# Replacing side chains on a minibinder for a Streptomyces HPt domain

The target is an HPt domain-containing protein from an unclassified Streptomyces, possibly just one domain of it.

Target sequence: MSASALLELDRQLDSEDAAAVLAAAWDIFGMATKLAHSITFDEGSDELQAMIASQQCSEGQDRLPLPETSRPVTAPPPGPGAAGLAPYVRLLEHVSDALTRLSAGEVADEASARALVEVGELASGAARALSFVRGQ

Starting binder: SSSEKESKEEKSHIIKALENFLKNLKDPDSPELEQVIKALKDFLKNGYGGNEEEIKILIEILEKFKDGELSLEEALEKLREFRNQ

Here is the predicted structure of the unmutated complex.
Amino acid sequence: MSASALLELDRQLDSEDAAAVLAAAWDIFGMATKLAHSITFDEGSDELQAMIASQQCSEGQDRLPLPETSRPVTAPPPGPGAAGLAPYVRLLEHVSDALTRLSAGEVADEASARALVEVGELASGAARALSFVRGQ
Amino acid sequence: SSSEKESKEEKSHIIKALENFLKNLKDPDSPELEQVIKALKDFLKNGYGGNEEEIKILIEILEKFKDGELSLEEALEKLREFRNQ
């Protein structure tokens, strides 16, 4: 069930509707914040990388506009090992790509475009941190 | 009991992770140190783990290292001493 929700969020990131993209990114950041928190103290986790991933996702969510409709998404438990985190790493990378795409389009002003780039950088940083939590 | 035992294990793991992080850090002015400090402050704000006072001490040590008040060796020694408490 939750794996289907991840696929839906991933597809929404490719929407032509900027509001849909921003809402999906907001939901992904919230979900990833909780995921990174939940694995921080798991045996074998790199605690600092998990904390960094969670912080960057939380900040990314705070910087995005609150969506008019929010679909609370509970992350399914990740599979074992570093491979179990890979879908979430790729999803955060897709958030970065989607926000960069929106920033290159016709946004309201240059400050808004720069803000989207900065949030995209938070997503990319979170993806990198998350990729290191369960080893190399 | 079990909450206290978990907090001591979490304290030990966090401190050891910080020691390893500092040993591999190329430059105290690097953005990675700022990232770690920011992440610890956020973790403190959210109250996870019940290690609030311990995390405040860790942040102080890292900020003194970042500001040049502690050398790398001094910061590592303070982390080791705190880990052993």

All structures and outcomes here are computed, so every binding verdict is a prediction, not a measurement.

## 1. Binder position 43

For F to L at position 43, predicted affinity goes down. In the starting baseline, this helix 2 ring rests against the target's H37, F41 and M51. The leucine variant cannot be placed reliably, perhaps because a smaller, nonaromatic side chain cannot span that patch.

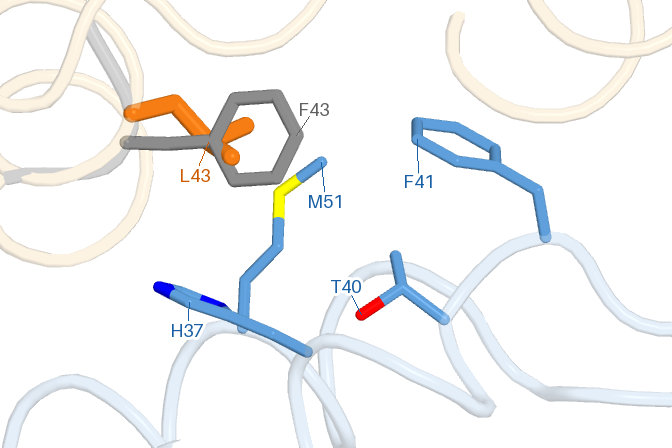
F to L at position 43 near target H37, T40, F41 and M51, overlaid on the earlier pose (old side chain gray, new orange, target blue). Throughout, dashed lines are the polar contacts of just the one model drawn; some don't hold up in repeat predictions, and the text doesn't count them.

## 2. Binder position 35

What Q to R at position 35 produces is weaker predicted binding. Q35, on helix 2, lies against the target's I52. Arginine leaves the binding mode uncertain; its length and charge may suit this hydrophobic neighbor poorly.

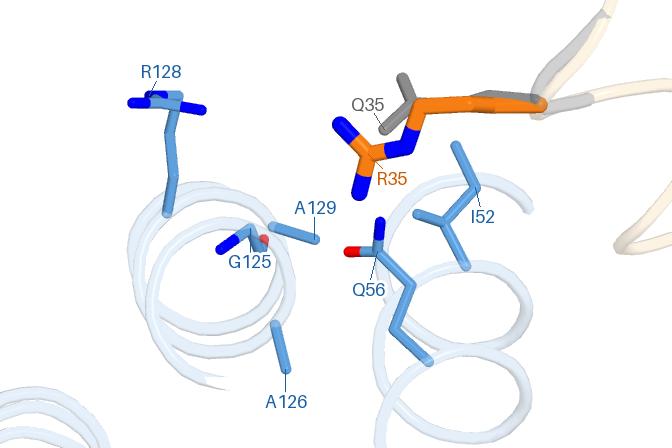
Q to R at position 35 near target I52, Q56 and R128, overlaid on the earlier pose.

## 3. Binder position 38

The variant with K to E at position 38 shows a predicted loss in affinity. From helix 2, K38 touches the target's Q55 and forms a salt bridge with its E59. Glutamate yields no dependable model, plausibly because two acids would face each other.

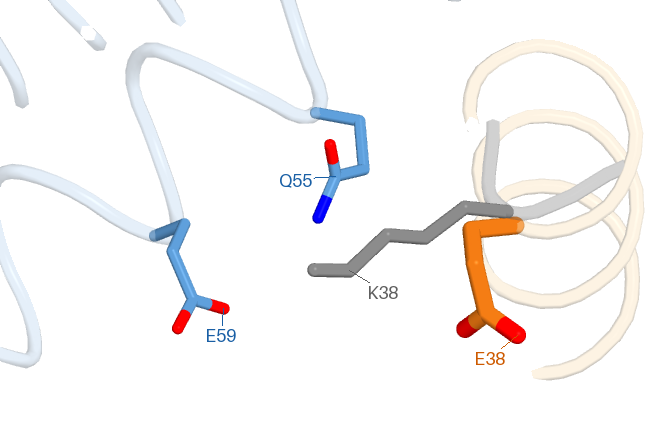
K to E at position 38, with target Q55 and E59.

## 4. Binder position 14

With I to Y at position 14, modelled affinity falls. I14, on helix 1, meets the target's M51. The tyrosine variant has no trustworthy placement, so crowding by the larger, more polar ring is only a guess.

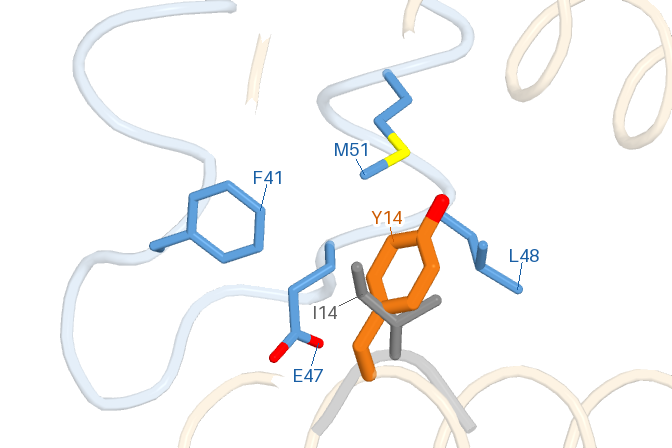
I to Y at position 14 near target F41, E47, L48 and M51, overlaid on the earlier pose.

## 5. Binder position 13

Replacing H with R at position 13 produces much tighter predicted binding. Histidine on helix 1 only grazes the target's E47. Arginine forms a salt bridge with it, lies against target E47 and F41, and hydrogen-bonds to the backbone of target F41, D42 and S45. A long, positive hydrogen-bond donor seems well matched to this acidic loop region. This variant becomes the baseline.

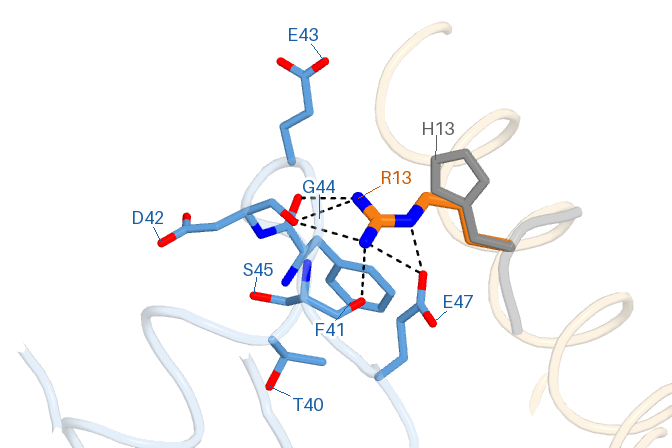
H to R at position 13, with target F41, D42, S45 and E47.

## 6. Binder position 38

The variant with K to M at position 38 shows essentially no change in predicted affinity. Methionine keeps the contact with target Q55 but gives up the salt bridge to E59. The bridge therefore looks dispensable, and glutamate's earlier trouble more likely reflects repulsion. K38 stays.

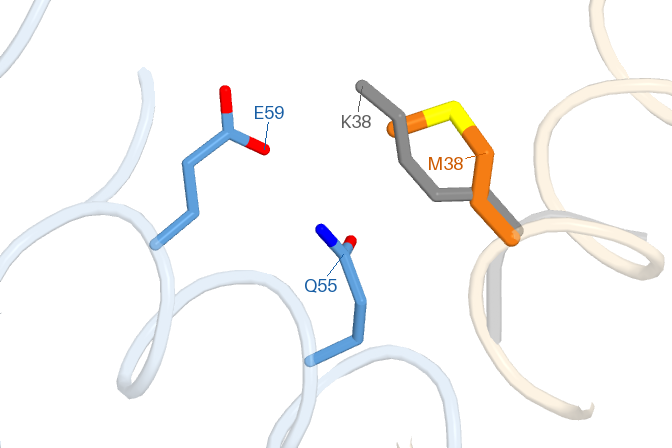
K to M at position 38, with target Q55 and E59.

## 7. Binder position 10

For E to L at position 10, predicted affinity drops sharply. Both side chains reach from helix 1 to the target's F41, so the contacts do not explain the loss.

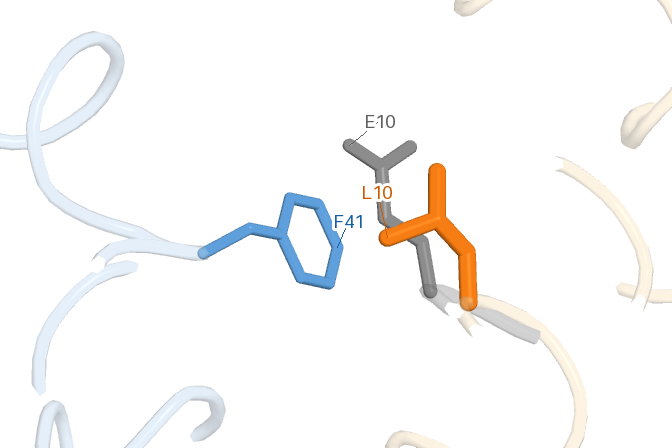
E to L at position 10, with target F41.

## 8. Binder position 21

What F to I at position 21 produces is far weaker modelled binding. Either helix 1 residue touches the target's L48, leaving the cause unclear. The ring may fill space or support the binder's fold in a way isoleucine cannot.

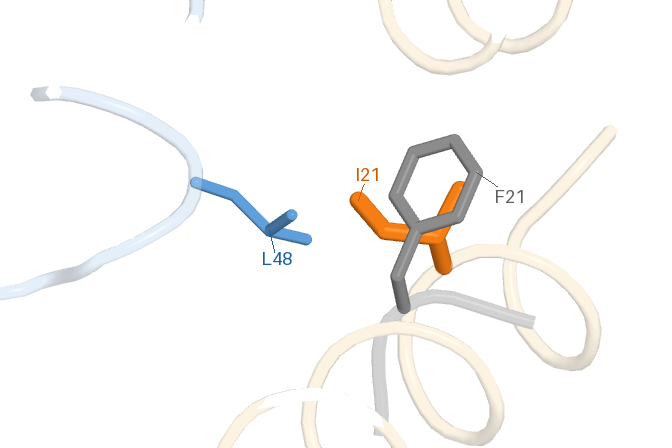
F to I at position 21, with target L48.

## 9. Binder position 39

The variant with A to I at position 39 shows a large predicted loss in affinity. A39 sits on helix 2 against the target's M51 and I52. Isoleucine gives no reliable complex, suggesting too little room for a branched side chain.

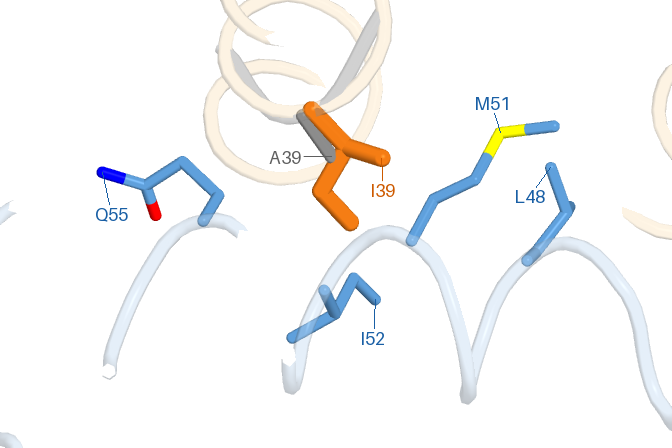
A to I at position 39 near target L48, M51, I52 and Q55, overlaid on the earlier pose.

## 10. Binder position 13

With R to I at position 13, predicted affinity falls steeply. Isoleucine still touches target F41 and E47, but the salt bridge and backbone hydrogen bonds vanish. Binder L40 also takes over from I14 against target M51. Nonpolar contact alone appears insufficient here.

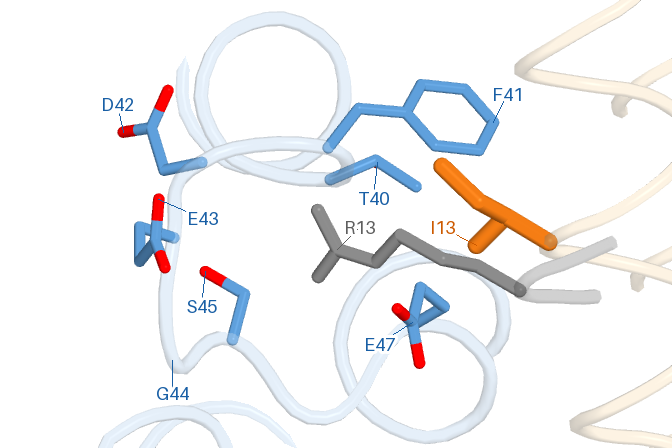
R to I at position 13, with target F41, D42, S45 and E47.

## 11. Binder position 42

Replacing D with F at position 42 produces tighter predicted binding. The helix 2 aspartate touches only the target's Q55, whereas phenylalanine covers S54, Q55 and S58. Those residues are polar, but a flat ring can plausibly lie along their stretch of helix.

Nearby, binder F43 trades target F41 for T40, and binder L40 replaces I14 against target M51. The baseline now carries R13 and F42.

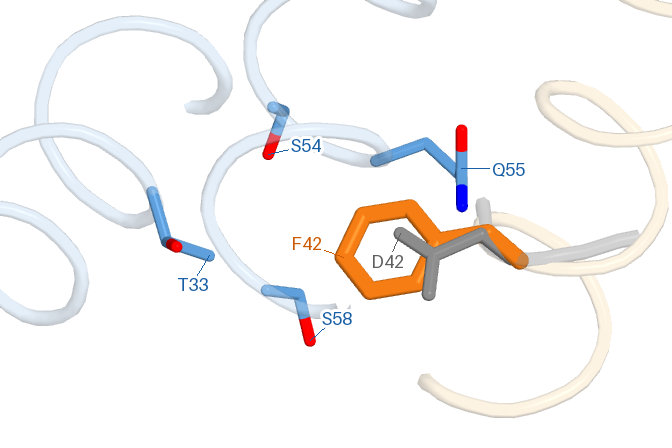
D to F at position 42, with target S54, Q55 and S58.

## 12. Binder position 42

The variant with F to R at position 42 shows a large loss in computed affinity. The ring's fit along target S54, Q55 and S58 gives way to an uncertain complex. A flexible, charged side chain apparently cannot stand in for it.

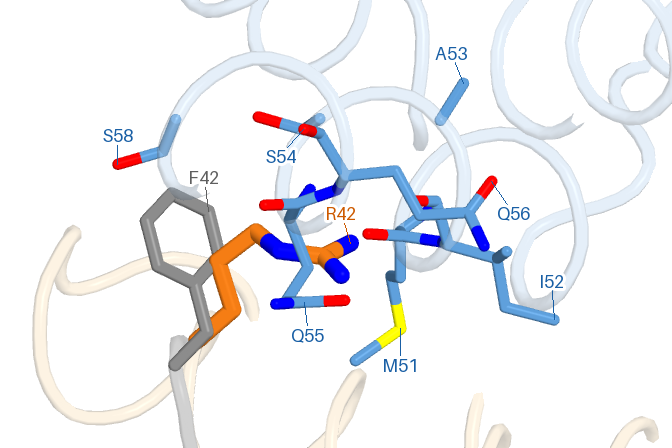
F to R at position 42 near target S54, Q55 and S58, overlaid on the earlier pose.

## 13. Binder position 13

For R to E at position 13, predicted affinity is far lower. Arginine's hydrogen bonds and salt bridge disappear, and a negative charge sits close to the target's E47, probably repelling it. Binder F43 gains a contact with target S54, evidently without compensating.

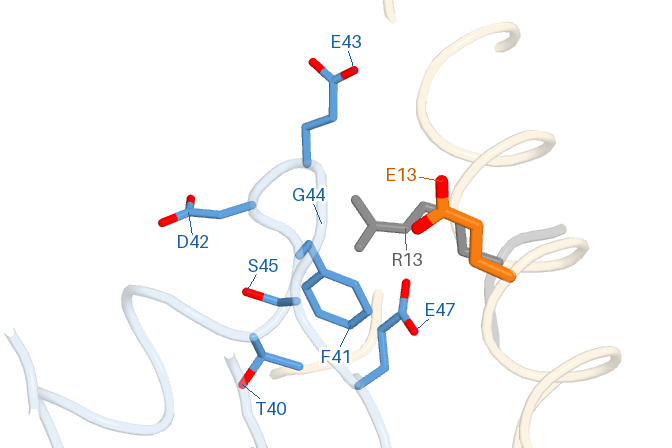
R to E at position 13, with target F41, D42, S45 and E47.

## 14. Binder position 32

What E to Q at position 32 produces is essentially unaltered predicted binding. Neither side chain on helix 2 engages the target consistently, which may be why removing the charge matters little. E32 stays.

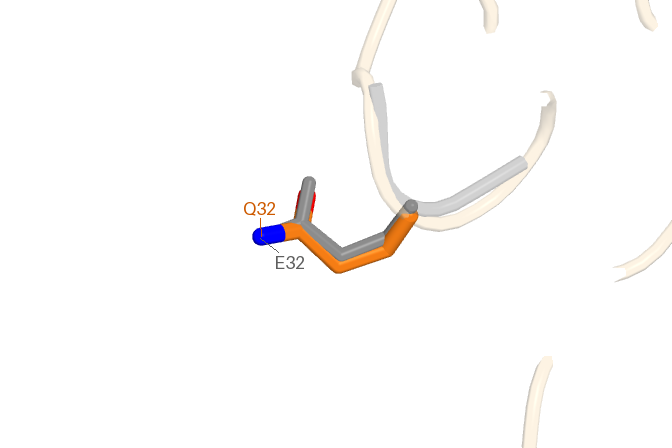
E to Q at position 32, with no target residue close enough to draw.

## 15. Binder position 48

The variant with Y to E at position 48 shows about the same predicted affinity. The loop tyrosine leans on the target's H37, which glutamate only brushes, so that contact seems to contribute little.

Elsewhere, binder F42 reaches target T33, binder F43 shifts from target T40 to F41, and binder I14 replaces L40 against target M51. The baseline keeps Y48.

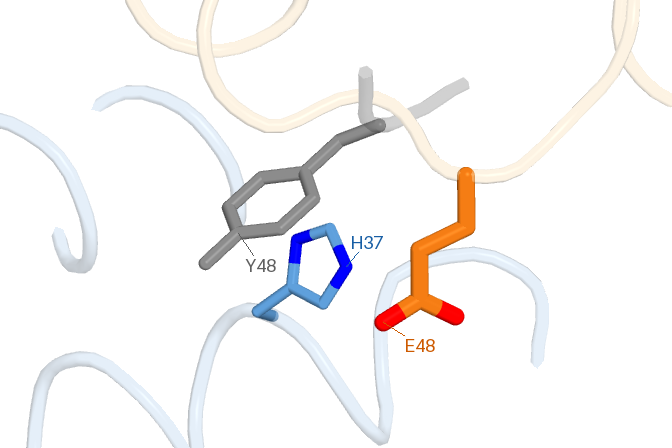
Y to E at position 48 near target H37, with the old binder overlaid on the new pose.

## 16. Binder position 13

With R to K at position 13, predicted affinity holds roughly level. Lysine touches target F41 and E47 and keeps the hydrogen bond to F41's backbone, but loses the other backbone bonds and the salt bridge.

Given how histidine, isoleucine and glutamate fare, a long, positive donor seems to matter more than arginine's full network. R13 stays.

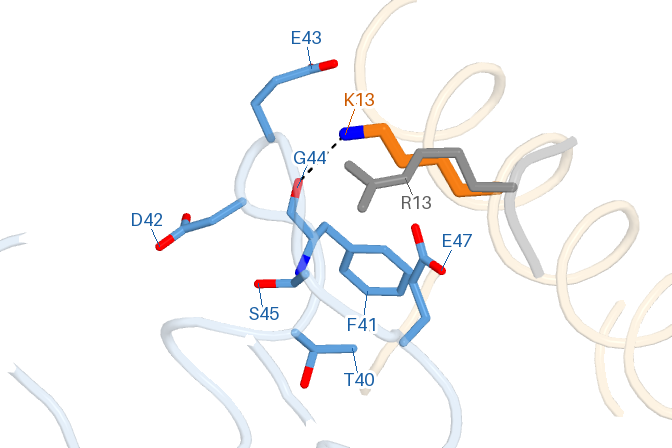
R to K at position 13, with target F41, D42, S45 and E47.

## 17. Binder position 43

Replacing F with Y at position 43 leaves modelled binding about the same. Phenylalanine contacts target H37, T40 and M51. Tyrosine keeps T40 and M51, swaps H37 for S54, and hydrogen-bonds to T40, while binder I14 replaces L40 against target M51.

The new bond brings no clear benefit. Considering leucine's loss, the aromatic ring is probably what counts. F43 stays.

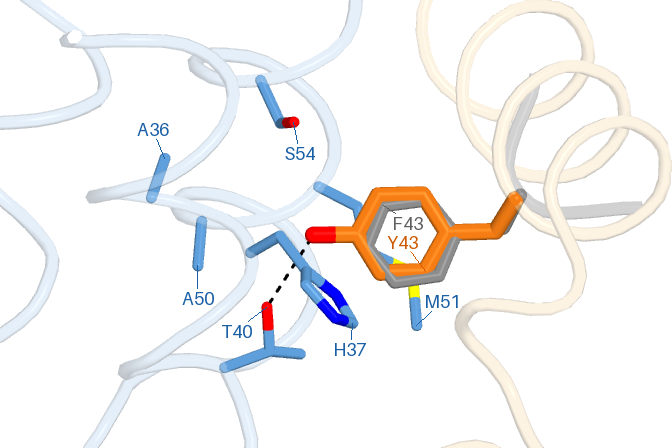
F to Y at position 43, with target H37, T40, M51 and S54.

## 18. Binder position 42

The variant with F to L at position 42 shows a large predicted loss in affinity. Leucine still reaches target S54, Q55 and S58. Binder F43 moves from target T40 to F41, and binder I14 replaces L40 against target M51, but both shifts occur harmlessly with glutamate at position 48.

The contacts thus give no clear explanation. Since aspartate and arginine also trail phenylalanine, its broad, flat face may be the advantage.

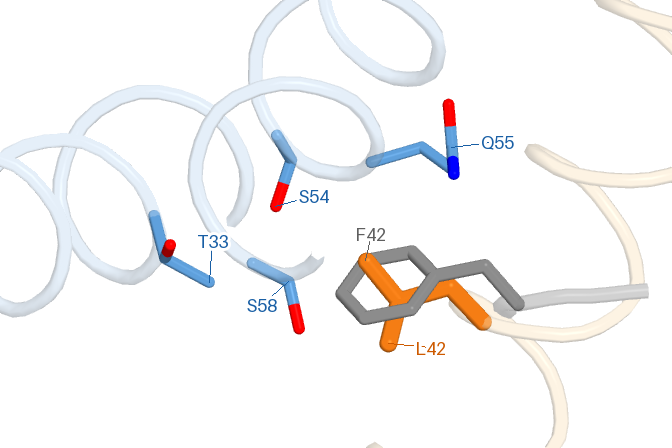
F to L at position 42, with target S54, Q55 and S58.

## 19. Binder position 48

For Y to S at position 48, predicted affinity stays roughly flat. Serine loses tyrosine's contact with target H37 and finds no lasting substitute. Again, binder F43 shifts from target T40 to F41, and binder I14 replaces L40 against target M51. Like glutamate, serine suggests this loop position is permissive. The baseline is unchanged.

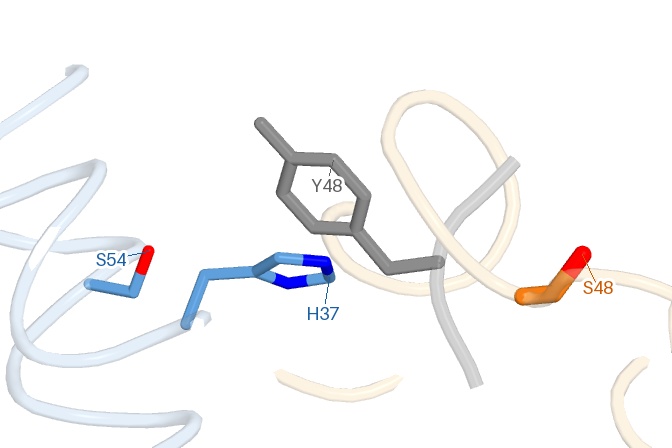
Y to S at position 48, with target H37 and S54.

## What this target wants from a binder

The best design carries H to R at position 13 and D to F at position 42. It has a confidently modelled interface and is predicted to bind far better than the start.

Final binder: SSSEKESKEEKSRIIKALENFLKNLKDPDSPELEQVIKALKFFLKNGYGGNEEEIKILIEILEKFKDGELSLEEALEKLREFRNQ

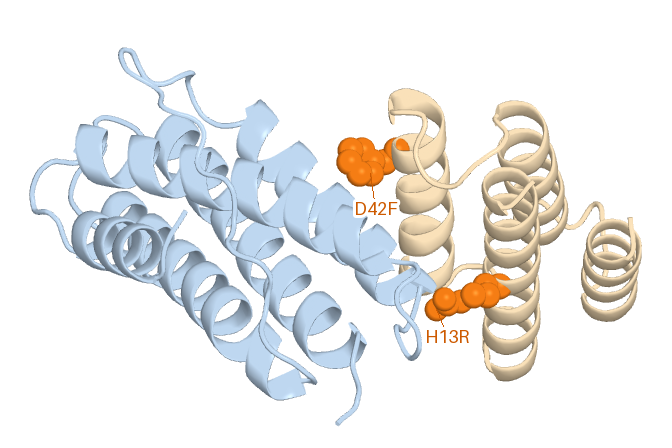
The final complex, with the target pale blue, the binder pale orange and the replaced side chains as orange spheres.

The predictions favor a long, positive side chain, arginine or lysine, at binder position 13, facing the target's F41–S45 loop and E47. They favor phenylalanine at binder position 42, along target S54, Q55 and S58, and phenylalanine or tyrosine at 43, against target T40 and M51.

Around target L48, M51 and I52, they favor keeping the binder's small A39, aromatic F21 and neutral Q35. Binder A17, L18 and L40 also line this patch but are untested. Binder E10 and I14, both beside target F41 in the final model, each outperform the one replacement tried.

The predictions argue against acids at binder positions 13 and 38, near target E47 and E59, against extra bulk at 14, 35 or 39, and against trading the rings at 21, 42 or 43 for aliphatic side chains. There appears to be more freedom at binder positions 32 and 48, and methionine is tolerated at 38.